# Mutating an antibody Fv against RelE

The target is the addiction module toxin RelE from Candidatus Taylorbacteria.

Target sequence: MEYKIVPTKTFERTLKKLDRAVAKRALAKINKLRNNTGEIIRLHFTPKGLEGLYKYKIGEWRVLLWLDESKKEITLYRVGHRKEIYRNL

Starting Fv, with heavy (HC) and light (LC) chains each numbered sequentially: VH: EVKLEESGGGLVQAGGSMKLSCVASGFTFSDYYMNWVRQSPEKGLEWVAEILIEENGGATHYAESVKGRFSISRDDSRSTVYLQMNNLRAEDTGIYYCTRMDTSLYDAMDYWGQGTSVTVSS VL: DIVLTQSPASLAVSPGQRATISCRPSESVLSSGKNLLNWFQQKPGQPPKLLIYAASNRFSGVPARFTGSGSGTDFSLNIHPMEEDDIAMYFCQQSVKLRLTFGGGTKLEIK

Structure prediction before any mutation:
Amino acid sequence: MEYKIVPTKTFERTLKKLDRAVAKRALAKINKLRNNTGEIIRLHFTPKGLEGLYKYKIGEWRVLLWLDESKKEITLYRVGHRKEIYRNL
Amino acid sequence: EVKLEESGGGLVQAGGSMKLSCVASGFTFSDYYMNWVRQSPEKGLEWVAEILIEENGGATHYAESVKGRFSISRDDSRSTVYLQMNNLRAEDTGIYYCTRMDTSLYDAMDYWGQGTSVTVSS
Amino acid sequence: DIVLTQSPASLAVSPGQRATISCRPSESVLSSGKNLLNWFQQKPGQPPKLLIYAASNRFSGVPARFTGSGSGTDFSLNIHPMEEDDIAMYFCQQSVKLRLTFGGGTKLEIK
């Protein structure tokens, strides 16, 4: 069973800031999450209201997301460079 | 010879739907990203949608003005790209071109079709 | 989205002279050492045709009288010598971000 990928407005805003080369690579890797969630890692610390986020590594870049196994949904929250992705979280 | 031929345009009432097709020949269609670009006197050239190749997961993305209403798709076996347009508005009126994007040219749109006209009446 | 501002909106040039068209993106179009700005020519009743990609590279079949230059946020298309066949609209376009954008166009006429 494949996961449904659901981008948020925040994710779309952060995606559009990336250079096309990075954005294309991120979209390709994210699409693979539909059939394989084994490489996502639960974040240990999140702000109130952002509980349960996972990270997905794409080279030096990160995607933050929620996983709902019962609904088979992945909600994309944000994408960015590993050094910047947690700022203003 | 690279050829792109759009079809499916015409007159449609606001709120209606229309599906455009673009048939490609003269190149290996499955190796190229495809785009739709529209043109009107009021807004000039406006990029609408892009679909990547299967190697990139066939990802799609859209201009903000059409997101949620338009859907781009491709059928590599028929060398055809489509644009499904729903809930059409007067501002969607224009000439719709399909374009080939060549990643070896740093994602330049190197070949364009002749365009198909879409008129959305109120 | 990156706004591309072209100037002038219209110009008239005598055959044999130089035409210069400016494109100024609202933010840098530099990515990995390449300026990802393209130029298109559009004659009446025809689709746009690619002239220049990545700021300064002529597309296949484009005459050497078309020259692209510039970097970052300031770009030019030069046509020298101007020929009657060059009467057209000219557009710049950026491929640096996922959402592609075009300039407003410059009309080139014979003086």

Every structure here, and every verdict on whether binding rises, falls or holds, is computed rather than measured.

## Candidate 1

Q: What does LC S31K, in CDR-L1, do?

A: It brings a large predicted loss. LC Ser31 hydrogen-bonds to target Asp19, but the lysine version cannot be placed reliably. Despite its complementary charge, lysine may be too long here.

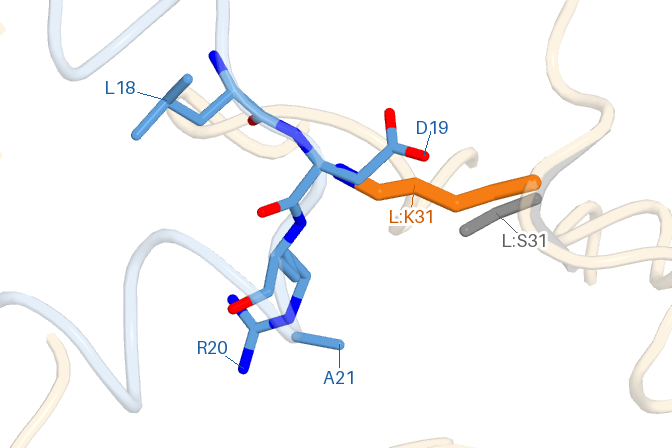
LC S31K overlaid on the earlier pose near target Asp19, with the old side chain gray, the new orange and target residues blue. In every panel, a dashed line is a polar contact in that particular model; the text goes by what most predictions agree on, which may be fewer bonds.

## Candidate 2

Q: How do HC L52K and N56D fare in CDR-H2?

A: The pair is far less likely to bind, by the model. HC Leu52 rests against target Lys24, and HC Asn56 grazes target Ala28. No dependable complex emerges after mutation. Repulsion between lysines is plausible, though neither change is isolated.

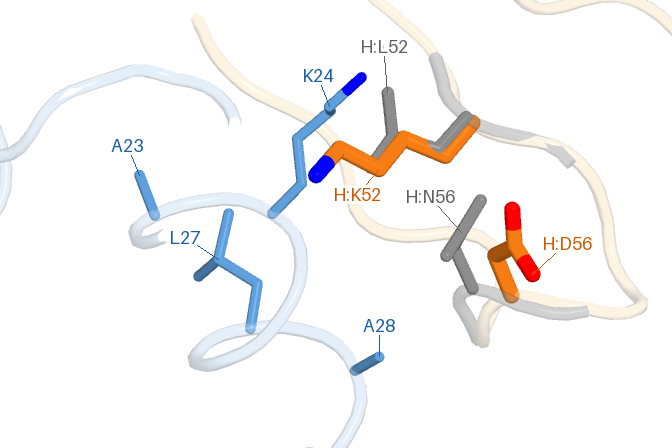
HC L52K and N56D on the earlier pose, near target Lys24 and Ala28.

## Candidate 3

Q: What follows from HC D107E, in CDR-H3?

A: A predicted loss. HC Asp107 lies against target Arg20 and forms salt bridges with it and Lys24. Glutamate keeps the charge yet leaves the binding mode uncertain, suggesting that length matters too.

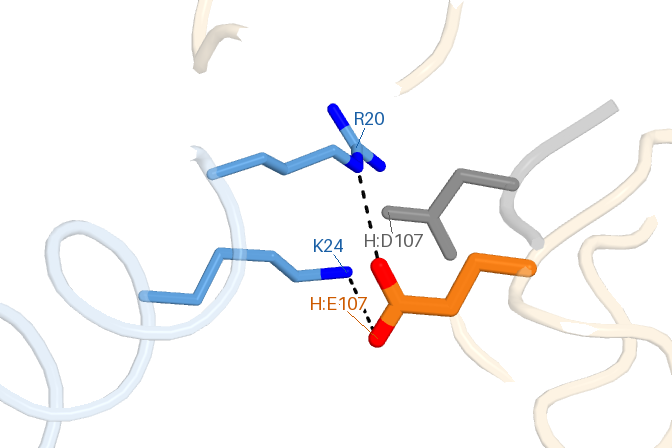
HC D107E beside target Arg20 and Lys24.

## Candidate 4

Q: Suppose CDR-L3 takes LC S95G and K97R. What happens?

A: Predicted binding is about unchanged, so the starting design stays. LC position 95 skims target Arg20 either way. LC Arg97 keeps the salt bridge to target Asp19 but drops lysine's contacts with target Lys17. Elsewhere, HC Asp107 loses its packing, perhaps offset by new links from HC Glu50 and Glu55 to target Lys24 and Lys32, respectively.

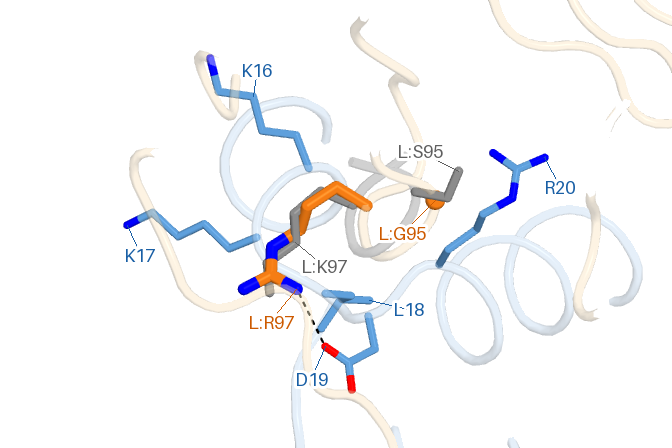
LC S95G and K97R with target Lys16 through Arg20.

## Candidate 5

Q: What about HC E50L, in CDR-H2, with LC L98I, in CDR-L3?

A: The predicted loss is large. HC Glu50 pairs with target Arg20, while LC Leu98 nestles against target Leu15, Ala23 and Leu27. The candidate has no trustworthy placement, possibly from removing the charge, reshaping the hydrophobic contact, or both.

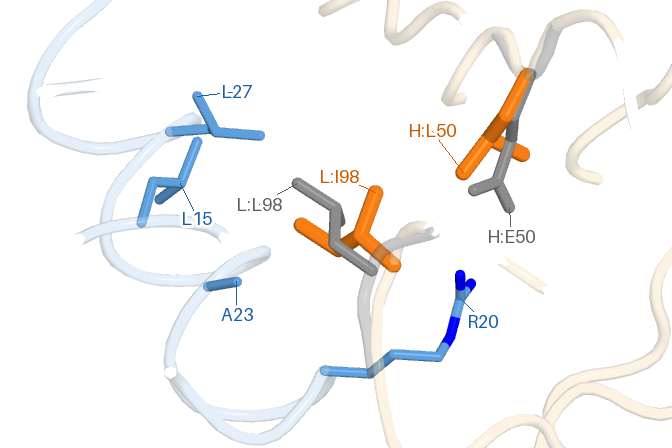
HC E50L and LC L98I on the earlier pose, with target Leu15, Arg20, Ala23 and Leu27.

## Candidate 6

Q: How does HC M109L, in CDR-H3, compare?

A: It gives a large predicted gain and becomes the best design so far. Neither side chain steadily touches the target, so direct contacts do not explain this. Hydrogen bonds appear from the HC Glu54 backbone to target Asn31 and from HC Asn56 to the target's Lys24 backbone, while LC Leu98 leaves target Leu27. Leucine may act indirectly, by adjusting how the loops sit.

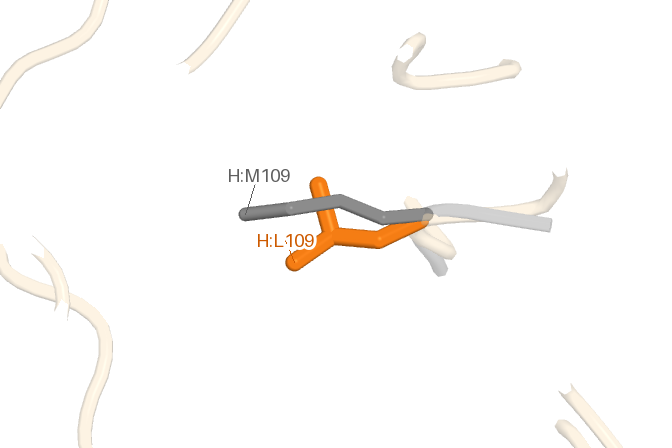
HC M109L, with no target residue near enough to draw.

## Candidate 7

Q: With HC M109L carried forward, what do HC D107W and LC L30Y do?

A: They make binding far less likely, by the model, and no clear pose results. LC Leu30 only brushes target Asp19, so the likelier cause is that bulky, neutral tryptophan cannot replace the salt bridges to target Arg20 and Lys24.

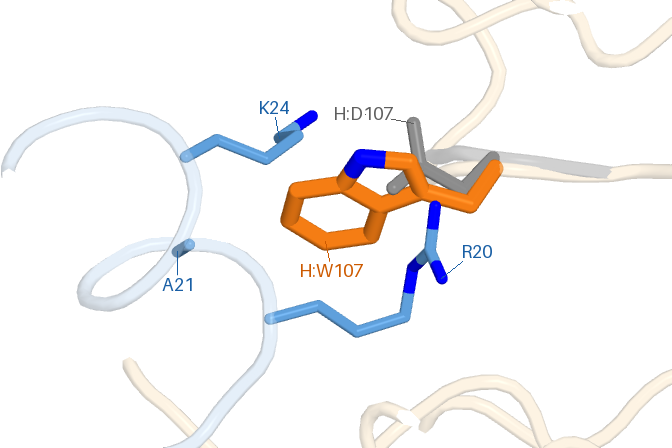
HC D107W on the earlier pose, near target Arg20 and Lys24.

## Candidate 8

Q: What comes of HC E50Q and E55Y, both in CDR-H2?

A: A large predicted loss, with the complex unresolved. Glutamine resembles HC Glu50 but lacks the charge that pairs with target Arg20. HC Glu55 bonds to target Asn31 through its backbone, which tyrosine might shift.

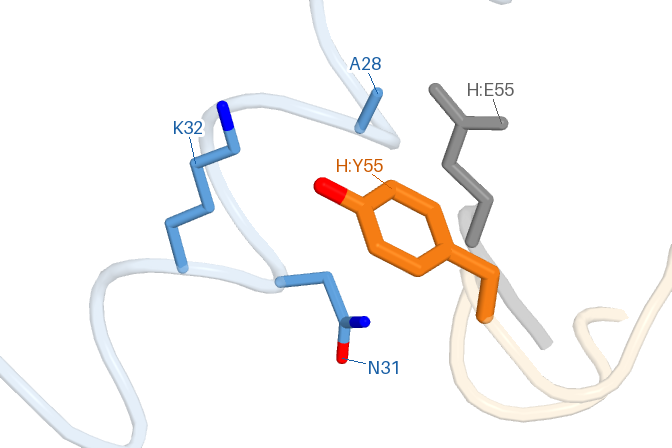
HC E55Y on the earlier pose, near target Ala28, Asn31 and Lys32.

## Candidate 9

Q: How do LC S95T and L100V affect binding?

A: By the model, it becomes much less likely. LC Leu100 presses on target Arg20, whereas the shorter valine hardly reaches it, and LC position 95 remains marginal. The hydrogen bonds gained in candidate 6 also vanish. New contacts with target Lys24, Leu27 and Asn31 apparently do not compensate.

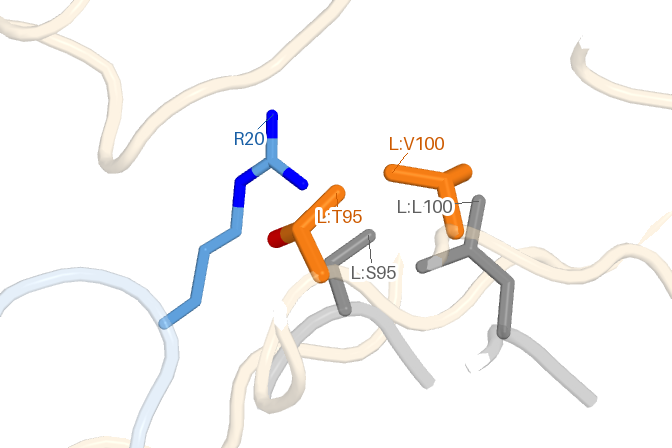
LC S95T and L100V around target Arg20.

## Candidate 10

Q: What does LC S95G do alone?

A: It causes a large predicted loss. Serine and glycine both scarcely meet target Arg20, although the HC Glu54 backbone loses its bond to target Asn31. The contacts do not clearly explain the size of the drop. Candidate 4 tolerates this glycine, but alongside LC Arg97 and HC Met109, so context may matter.

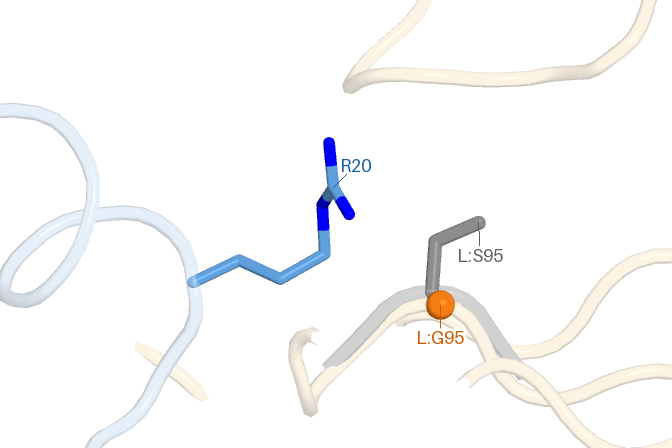
LC S95G beside target Arg20.

## Candidate 11

Q: Where does HC T103P, in CDR-H3, lead when paired with LC S31T?

A: To a large predicted loss, without a credible pose. HC Thr103 grazes target Lys24, while LC Ser31 hydrogen-bonds to and sits against target Asp19. Proline could distort its loop, or threonine's extra methyl could crowd that aspartate.

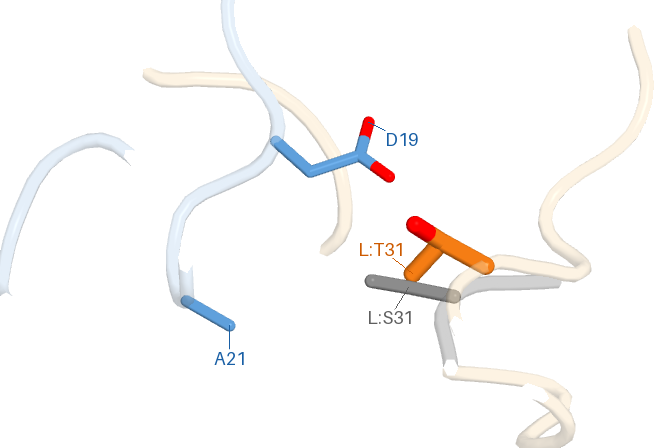
LC S31T on the earlier pose, near target Asp19 and Ala21.

## Candidate 12

Q: What is the effect of HC N56R with LC K97D?

A: The model finds this candidate far less likely to bind and cannot settle its position. HC Asn56 bonds to the target's Lys24 backbone, and LC Lys97 pairs with target Asp19. Each mutation probably brings like charges together.

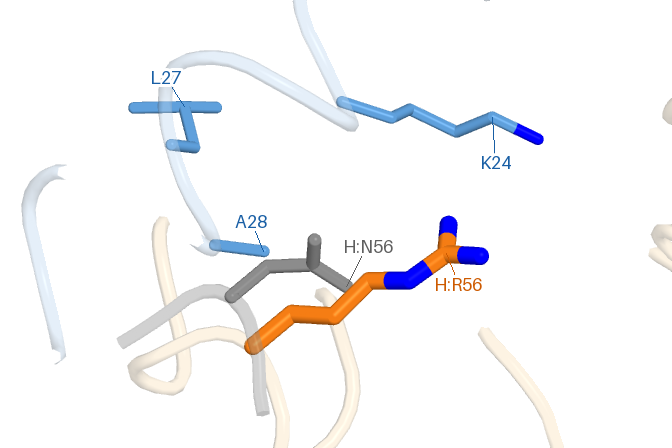
HC N56R on the earlier pose, near target Lys24, Leu27 and Ala28.

## Candidate 13

Q: How do HC D107A and LC S95R perform?

A: Predicted binding falls sharply, and the pose is uncertain. Alanine cannot form the salt bridges to target Arg20 and Lys24, while arginine replaces a serine at the edge of that same Arg20. Either could upset the charge match.

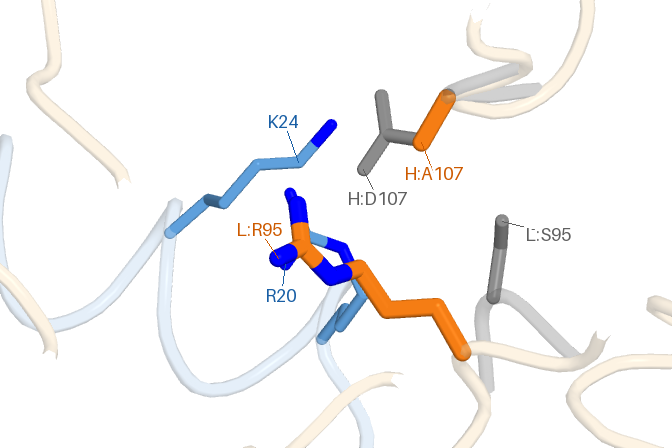
HC D107A and LC S95R on the earlier pose, with target Arg20 and Lys24.

## Candidate 14

Q: What if LC K97D accompanies HC E55K?

A: The result is a large predicted loss, with no reliable complex. The HC Glu55 backbone bond to target Asn31 needs no particular side chain, but the LC Lys97 bridge to target Asp19 needs positive charge. That makes LC K97D the suspect, though it is never tested alone.

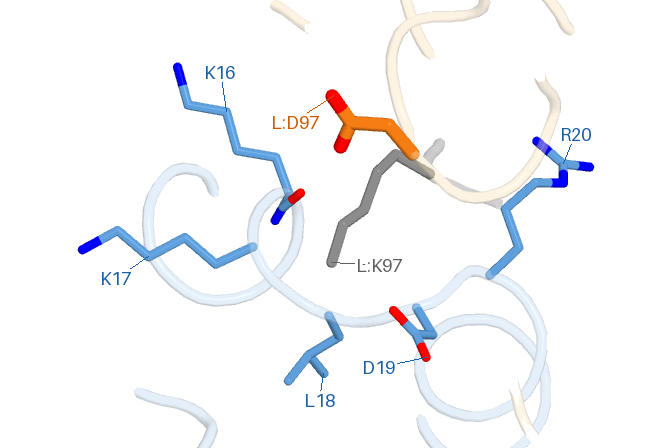
LC K97D on the earlier pose, with target Lys16 through Arg20.

## Candidate 15

Q: What happens with HC G57F, in CDR-H2, and LC R99Q, in CDR-L3?

A: The candidate is more likely to bind, by the model, and both mutations join the best design so far. Where HC Gly57 hardly reaches target Asn31, phenylalanine lies against target Ile5, Leu27, Ile30 and Asn31, a mostly hydrophobic patch suited to an aromatic ring.

LC Gln99 makes no lasting contact, but removes a positive charge beside target Lys16, which now forms a salt bridge with HC Glu64. HC Asp107 adds packing against target Lys24, and LC Leu98 trades its backbone bond to target Arg20 for packing. Either mutation, or both, may account for the gain.

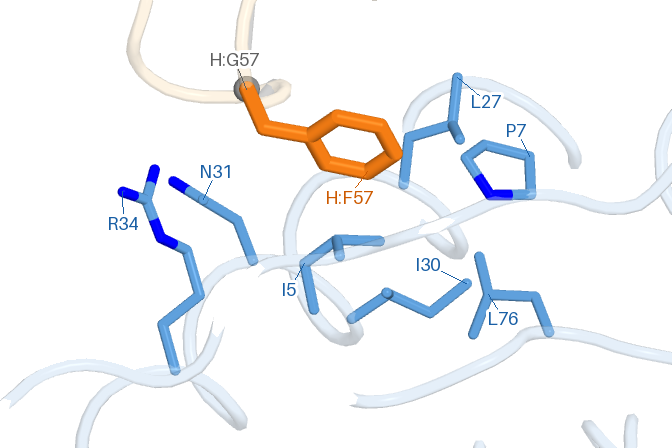
HC G57F among target Ile5, Leu27, Ile30, Asn31 and their neighbors.

## Candidate 16

Q: On this background, what does HC D107Y do?

A: It produces a large predicted loss and is not kept. HC Asp107 packs and pairs with target Arg20 and Lys24, while tyrosine yields no convincing pose. Together with the glutamate result, this suggests the site prefers a short acid.

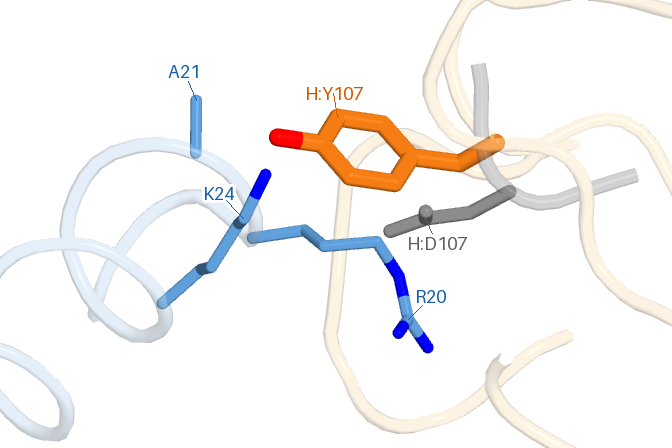
HC D107Y on the earlier pose, near target Arg20 and Lys24.

## What the predictions favor

The overall best is candidate 15, carrying HC M109L, HC G57F and LC R99Q. Its interface is confidently modelled, and its predicted gain over the start is large.

Final sequence: VH: EVKLEESGGGLVQAGGSMKLSCVASGFTFSDYYMNWVRQSPEKGLEWVAEILIEENFGATHYAESVKGRFSISRDDSRSTVYLQMNNLRAEDTGIYYCTRMDTSLYDALDYWGQGTSVTVSS VL: DIVLTQSPASLAVSPGQRATISCRPSESVLSSGKNLLNWFQQKPGQPPKLLIYAASNRFSGVPARFTGSGSGTDFSLNIHPMEEDDIAMYFCQQSVKLQLTFGGGTKLEIK

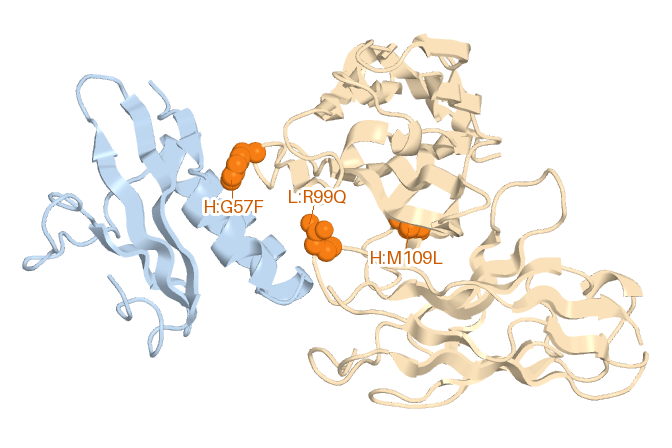
The final complex, with the target pale blue, the binder pale orange and side chains changed from the start as orange spheres.

The predictions favor acids facing the target's basic helix: HC Glu50 at Arg20, and HC Asp107 at Arg20 and Lys24. Hydrophobic side chains surround these pairs, with HC Met101, LC Leu98 and LC Leu100 against target Arg20, and HC Tyr33 against target Lys24. Target Asp19 appears to want small, polar LC Ser31 and a positive residue at LC 97.

Leucine is favored at HC 109, away from direct contact. So is the combination of an aromatic ring at HC 57, covering the hydrophobic patch, and a neutral residue at LC 99.

The model argues against replacing HC Asp107, enlarging LC Ser31 or assuming that lightly engaged LC Ser95 is free to change. On the weaker evidence of paired mutations, also avoid neutralizing HC Glu50, making LC 97 acidic, shortening LC Leu100 or adding positive charge near target Arg20 and Lys24.